Researcher: The target is a protein with a cro/C1-type helix-turn-helix domain, and the binder is a nanobody.

Target sequence: MALKTRMKEYRARYQMSQEDLAGLVGVRRETIGNLEKGRYNPSLKLAMDIARVFETTVEELFWFTEE

Starting nanobody: QVKLEESGGGLVQAGRSLRLSCAASEHLSNIDGSGWFRQAPGKERESVAVINEDGDRTSYADSVKGRFTISRDNAKKTLYLQMNSLKPEDTAVYYCAALSVDYGSGLSWGQGTQVTVSS

Co-folded model of the target and the binder:
């Protein structure tokens, strides 16, 4: 199962850098970058916090596919 | 749950400065991250500057780097945006935003304050 995300799309809507999002949700920029690349599964809290920033749901923002 | 109120906007000439303030109704210890966003007519809202809960990490849009400074004063429950060397392109409604630590609160937004920069 590979993690997929719409984070880049949503960040672009707000013209928000990875560092901007990281600051709002209290993580390092590298955490956001690795998440956008699907390199790990986010904690539930992190996923929910990011969804809140973008005014959307976790399910709209993240999903899994077979590799 | 967090109430936010912006002030300090107005009409200014290009090259001048403004300082925006955002008063929060709750202790800033209940705020994870906060920032300023802006929306020009016909455009989507965009990030301008963000600051983390400790105040030791800031980030800025490329278009405002070196001109704008975000800060927070926890004792006054206030977030600031110092805007120097203003340009007509900075004309927008400016919103402060804060992410509460409380579950279910989501990202809170102020009502917005208009900044108009004349050439």
């Amino acid at each position: 199962m590979a993690l997929k995300t719409r984070m880049k799309e949503y960040r672009a809507r707000y013209q928000m850098s990875q560092e901007d999002l990281a600051g709002l949700v209290g993580v390092r920029r590298e955490t956001i970058g690795n998440l956008e690349k699907g390199r790990y599964n986010p904690s539930l809290k992190l996923a929910m916090d990011i969804a809140r920033v973008f005014e959307t749901t976790v399910e709209e923002l993240f999903w899994f596919t077979e590799e | 749950q967090v109430k936010l109120e912006e002030s300090g906007g107005g009409l200014v000439q290009a090259g001048r400065s403004l300082r925006l303030s955002c008063a929060a109704s709750e202790h800033l210890s209940n705020i994870d991250g906060s920032g300023w966003f802006r929306q020009a007519p016909g455009k989507e809202r965009e990030s301008v500057a963000v600051i983390n809960e400790d105040g030791d990490r800031t980030s800025y849009a490329d278009s405002v780097k070196g001109r704008f400074t975000i800060s927070r004063d926890n004792a006054k429950k206030t977030l600031y945006l110092q805007m120097n060397s203003l340009k007509p392109e900075d004309t927008a409604v400016y919103y402060c935003a804060a992410l509460s630590v409380d579950y279910g609160s989501g990202l809170s937004w102020g009502q917005g304050t208009q900044v108009t920069v004349s050439s």

Where does the nanobody sit?

Modeller: Mainly on target helices spanning Glu19 to Val25 and Lys45 to Val53, plus nearby residues including Tyr14, Gln15, Met16 and Glu55. Numbering is sequential along each chain, with no antibody scheme. Every structure and outcome here is a computed prediction rather than a measurement.

Researcher: The starting design is the current lead. What happens to binding with Asn52→Gln and Ser59→Lys in CDR2, plus Leu99→Glu in CDR3?

Modeller: Binding probably deteriorates, and no reliable pose emerges. Binder Asn52 only grazes target Gly23, but Ser59 hydrogen-bonds to target Asp20, and Leu99 lies against Val25, Asp49 and Arg52. Glutamate there would put a charge beside a valine and another acid, a plausible cost, though the three changes cannot be separated.

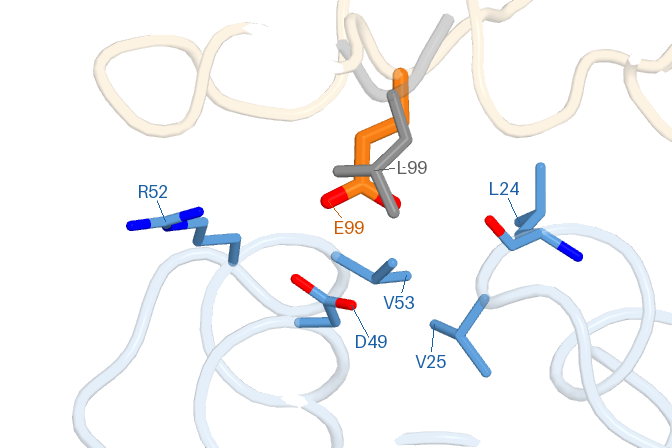
Leu99→Glu near target Val25, Asp49 and Arg52, with the old side chain gray, the new one orange and target residues blue. The close-ups each come from a single predicted structure, whose polar contacts are dashed; some don't hold up in repeat predictions, and the text doesn't count them.

Researcher: True or false: with Ser34→Thr in CDR1, Arg57→Tyr in CDR2 and Leu107→Asp in CDR3, the binder no longer binds as well as the current lead.

Modeller: True, it is predicted to bind less well, with no trustworthy pose. Binder Ser34 brushes target Leu24, and Arg57 brushes Glu19 and Arg28. Leu107 rests on target Val53, so replacing that hydrophobic contact with a charge is a likely suspect.

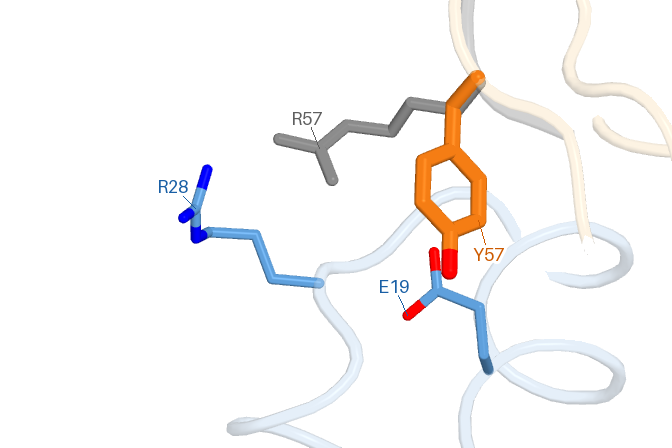
Arg57→Tyr, laid onto the earlier design's pose, with target Glu19 and Arg28.

Researcher: Compare Leu107→Trp alone with the current lead: which binds more tightly?

Modeller: The current lead, by prediction. The variant cannot be placed with confidence. Tryptophan is also hydrophobic, so its bulky rings probably fit poorly where leucine meets target Val53.

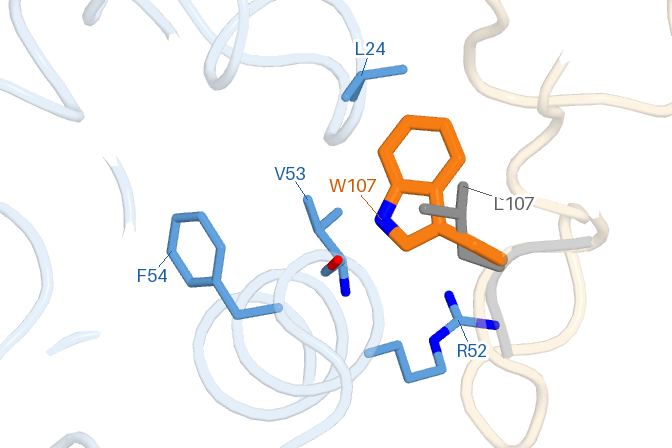
Leu107→Trp, laid onto the earlier design's pose, with target Leu24, Arg52, Val53 and Phe54.

Researcher: Does a variant with Ser59→Ala, Leu99→Tyr and Ser100→Glu show enhanced affinity?

Modeller: No, predicted affinity is diminished, and the pose is uncertain. Alanine lacks a hydroxyl to offer target Asp20, and tyrosine may crowd Val25. Binder Ser100 bonds to target Arg52 through its backbone, so glutamate's part is unclear.

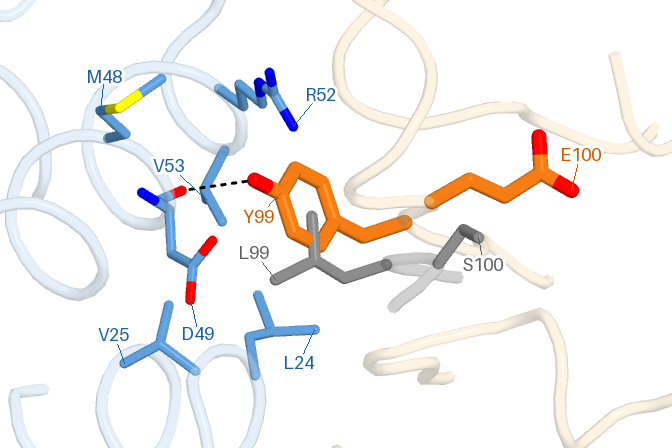
Leu99→Tyr and Ser100→Glu near target Val25, Asp49, Arg52 and Val53.

Researcher: Predict the outcome of Asn30→Asp in CDR1, with Gly106→Leu and Leu107→Phe in CDR3.

Modeller: Complex formation is predicted to be disfavoured, without a dependable pose. Binder Asn30 has no lasting contact, and Gly106 only skims target Arg52. Phenylalanine may repeat tryptophan's difficulty beside Val53, but this step does not isolate it.

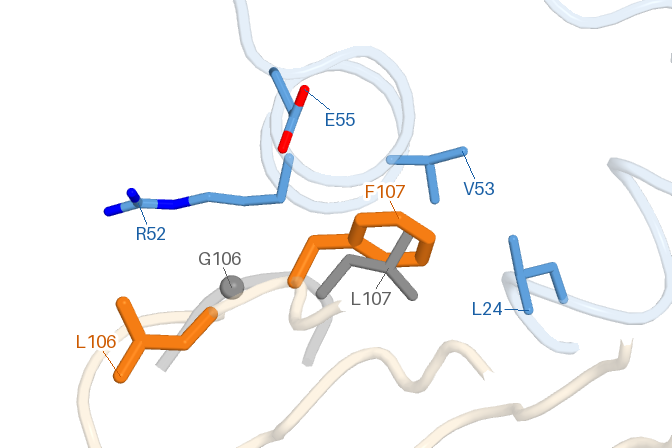
Gly106→Leu and Leu107→Phe near target Leu24, Arg52, Val53 and Glu55.

Researcher: What happens with Tyr103→Pro in CDR3?

Modeller: Binding probably stays level. The tyrosine makes no consistent contact and the proline just reaches target Arg52, so little is lost or gained. The starting design remains the current lead.

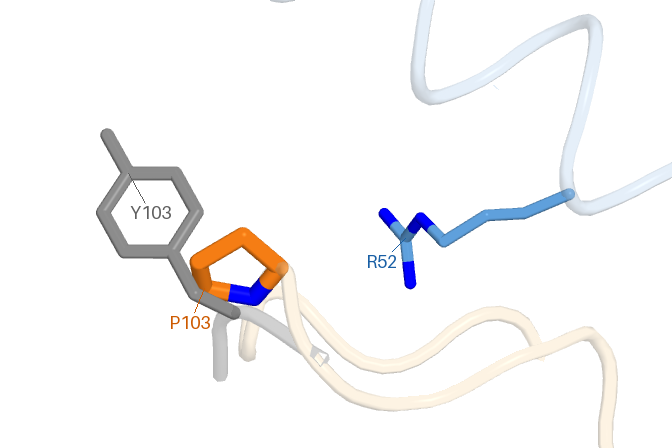
Tyr103→Pro beside target Arg52.

Researcher: True or false: with Asp32→Lys and Ser34→Met in CDR1, the binder no longer binds as well.

Modeller: False; it is predicted to bind far better, and both changes carry forward. Binder Asp32 forms a salt bridge with target Lys45 but sits near the like-charged Asp49. Lysine reverses that, pairing with Asp49 while lying close to Lys45. It also packs against target Val25 and hydrogen-bonds to its backbone, probably thanks to its longer reach. Met34, like the serine, only grazes target Leu24. Elsewhere, binder Leu99 gains contact with Val53, and Ser59 stops packing against Asp20 but keeps its hydrogen bond. The contacts point to the lysine, though neither change appears alone.

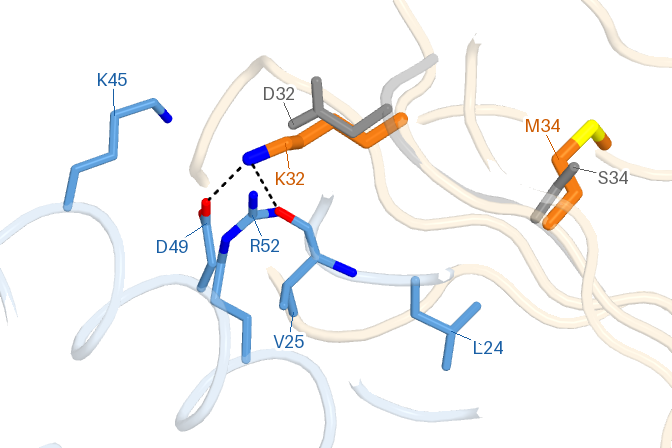
Asp32→Lys and Ser34→Met with target Leu24, Val25, Lys45 and Asp49.

Researcher: Which binds more tightly, the current lead or a variant with Ser59→Pro, Leu99→Val and Asp102→Tyr?

Modeller: The current lead, by a wide predicted margin, and the variant has no convincing pose. Proline cannot supply serine's hydrogen bond to target Asp20. Valine may be too short to span Val25, Arg52 and Val53 as leucine does, and tyrosine removes an acid from the fringe of Arg52. Any of these could contribute.

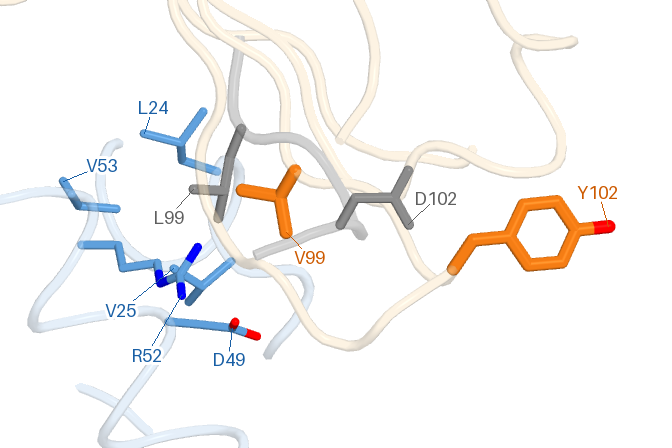
Leu99→Val and Asp102→Tyr near target Val25, Arg52 and Val53.

Researcher: Does Gly35→Phe in CDR1 enhance affinity?

Modeller: No, predicted affinity is greatly diminished, and no credible pose remains. The glycine lightly touches target Leu24. There may be no room for a ring here, or the nanobody's own fold may need glycine.

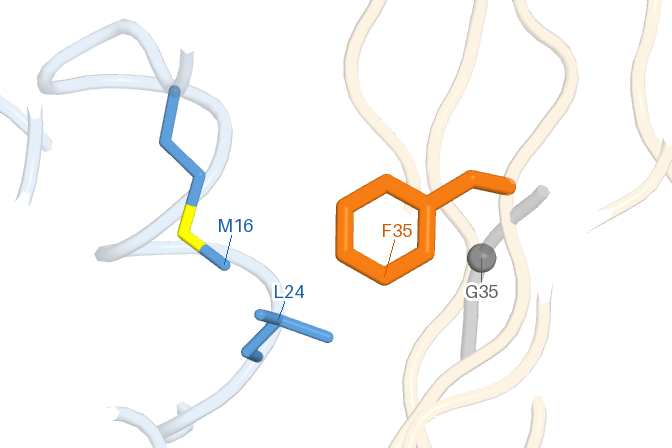
Gly35→Phe with target Met16 and Leu24.

Researcher: Predict the effect of Ser100→Pro in CDR3.

Modeller: Complex formation is predicted to be favoured, so Pro100 joins the current lead. Both residues make a backbone hydrogen bond to target Arg52, so the contacts do not explain the gain. Proline may stiffen the loop in a shape suited to binding.

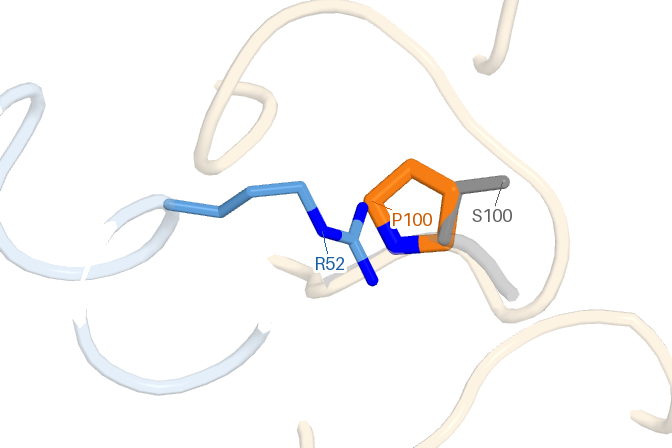
Ser100→Pro beside target Arg52.

Researcher: What happens with Asn52→Ser in CDR2 and Gly104→Leu in CDR3?

Modeller: Binding probably stays level, and neither is kept. Binder Asn52 now packs against target Gly23, which serine only brushes. Leucine gives up glycine's faint contact with target Arg52. Both contacts seem dispensable.

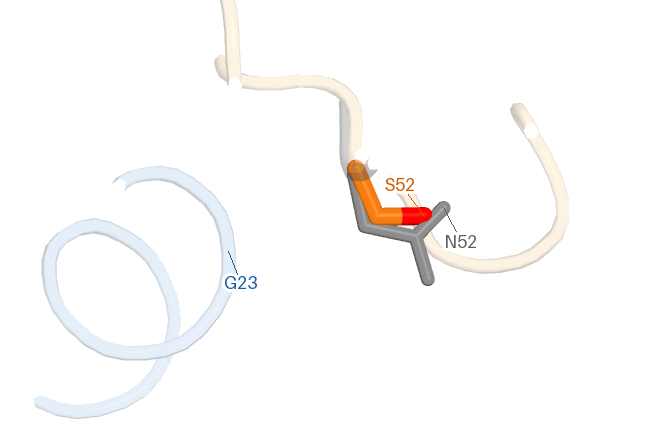
Asn52→Ser beside target Gly23.

Researcher: True or false: with Ile51→Ser in CDR2, plus Leu99→Gly and Leu107→Met, the binder no longer binds as well.

Modeller: True, weaker binding is predicted. Binder position 51 grazes target Gly23 either way. Gly99 loses leucine's packing against Val25, Arg52 and Val53, and merely brushes Leu24. Met107 keeps Val53 and adds Leu24, but loses a backbone hydrogen bond with Arg52. Binder Pro100 now leans on Asp49, Arg52 and Val53, yet its hydrogen bond to Arg52 goes, as do those from binder Lys32 to Val25 and Gly33 to Leu24. Removing the leucine at 99 may let the interface shift, though the other changes could share the blame.

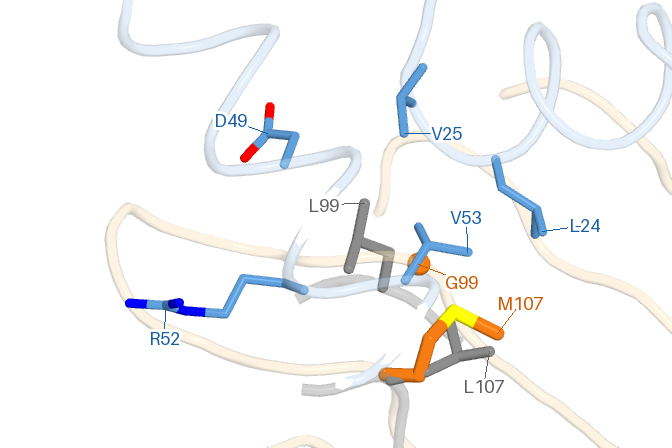
Leu99→Gly and Leu107→Met with target Leu24, Val25, Asp49, Arg52 and Val53.

Researcher: Which binds more tightly, the Asn30→Ser variant or the current lead?

Modeller: Neither; they look equivalent in the predictions. Neither side chain makes steady contact with the target, and the change is not kept.

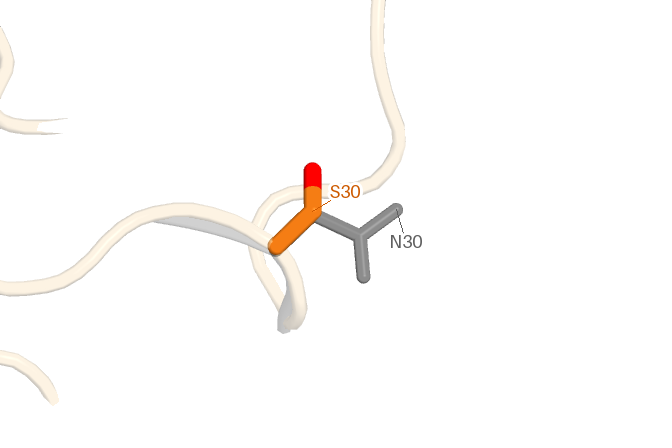
Asn30→Ser, with no target residue close enough to be drawn.

Researcher: Does combining Asn30→Ser with Tyr103→Pro enhance affinity?

Modeller: No, predicted affinity is comparable, so the current lead stands. Binder position 30 stays clear of the target, and position 103 skims target Arg52 with either residue.

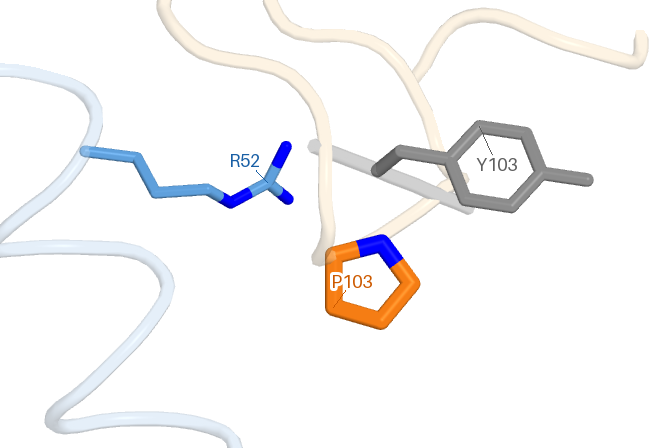
Tyr103→Pro with target Arg52.

Researcher: Predict the outcome of Asn52→Leu.

Modeller: Complex formation is predicted to be strongly disfavoured. Leucine keeps contact with target Gly23 and adds Gly26. Meanwhile, binder Lys32 packs against Asp49 but loses its hydrogen bond to the Val25 backbone. Since serine is tolerated here, a bulkier, nonpolar side chain may disturb the fit against this glycine-lined surface.

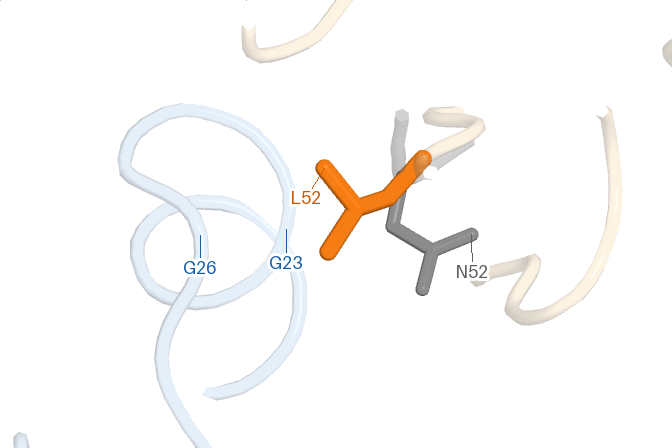
Asn52→Leu with target Gly23 and Gly26.

Researcher: What happens with Leu28→Met in CDR1, plus Tyr103→Pro and Gly106→Arg?

Modeller: Binding probably improves, and all three carry forward. Binder position 28 has no steady contact before or after. Pro103 brushes target Met48 as well as Arg52, while Arg106 loses glycine's slight touch on Arg52. Framework Trp109 regains a hydrogen bond to target Glu55 that the starting design has. The proline makes no clear difference in earlier steps, so the other changes or the combination may matter, but their own contacts do not show how.

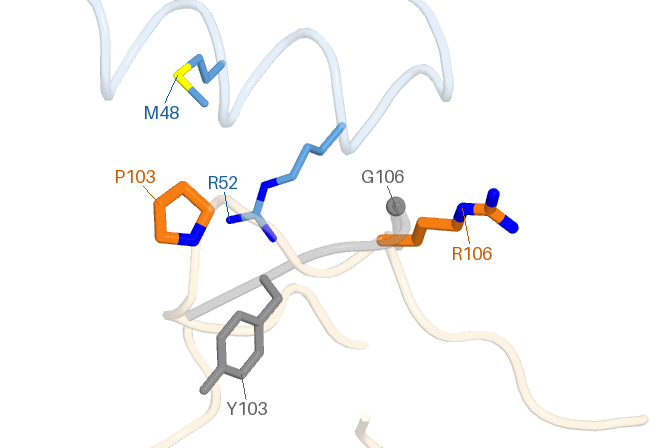
Tyr103→Pro and Gly106→Arg with target Met48 and Arg52.

Researcher: Which design is best overall?

Modeller: This one, carrying Leu28→Met, Asp32→Lys, Ser34→Met, Ser100→Pro, Tyr103→Pro and Gly106→Arg. It is predicted to bind far better than the start, with a confidently modelled interface.

Final sequence: QVKLEESGGGLVQAGRSLRLSCAASEHMSNIKGMGWFRQAPGKERESVAVINEDGDRTSYADSVKGRFTISRDNAKKTLYLQMNSLKPEDTAVYYCAALPVDPGSRLSWGQGTQVTVSS

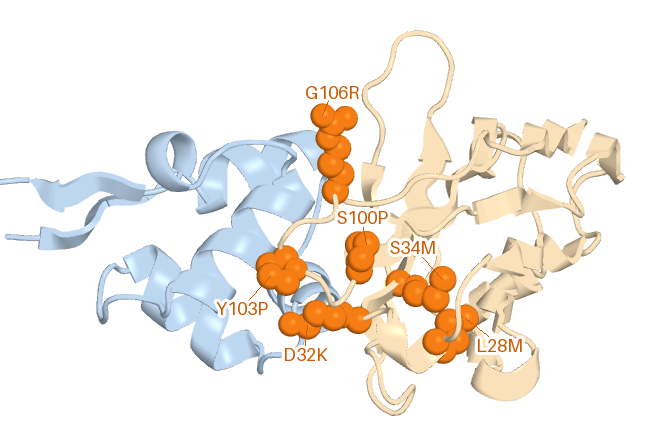
The whole final complex, with the target pale blue, the binder pale orange and side chains that differ from the start as orange spheres.

Researcher: What does this target want from a binder?

Modeller: The predictions favour a long, positive side chain at binder position 32, reaching target Asp49 and the Val25 backbone, seen here alongside Met34. They favour leucines at 99 and 107 over the Val25 and Val53 patch, and proline at 100. Target Arg52 is held by backbone hydrogen bonds from binder Pro100, Asp102 and Ser105, so CDR3 shape probably matters.

The favoured design also keeps Ser47 and Ser59 bonded to target Asp20, and backbone bonds from Ser47 to Tyr14 and Gly33 to Leu24. Binder Phe37 covers target Met16, Val50 lies against Leu24, Glu46 bonds to Gln15, and Trp109 bonds to Glu55. Of these binder positions, only 59 is ever varied.

The predictions argue against phenylalanine at 35, leucine at 52 and tryptophan at 107, where smaller side chains fare better. Replacing Ser59 or Leu99, or putting a charge at 107, also looks unfavourable, though that evidence comes only from combined changes.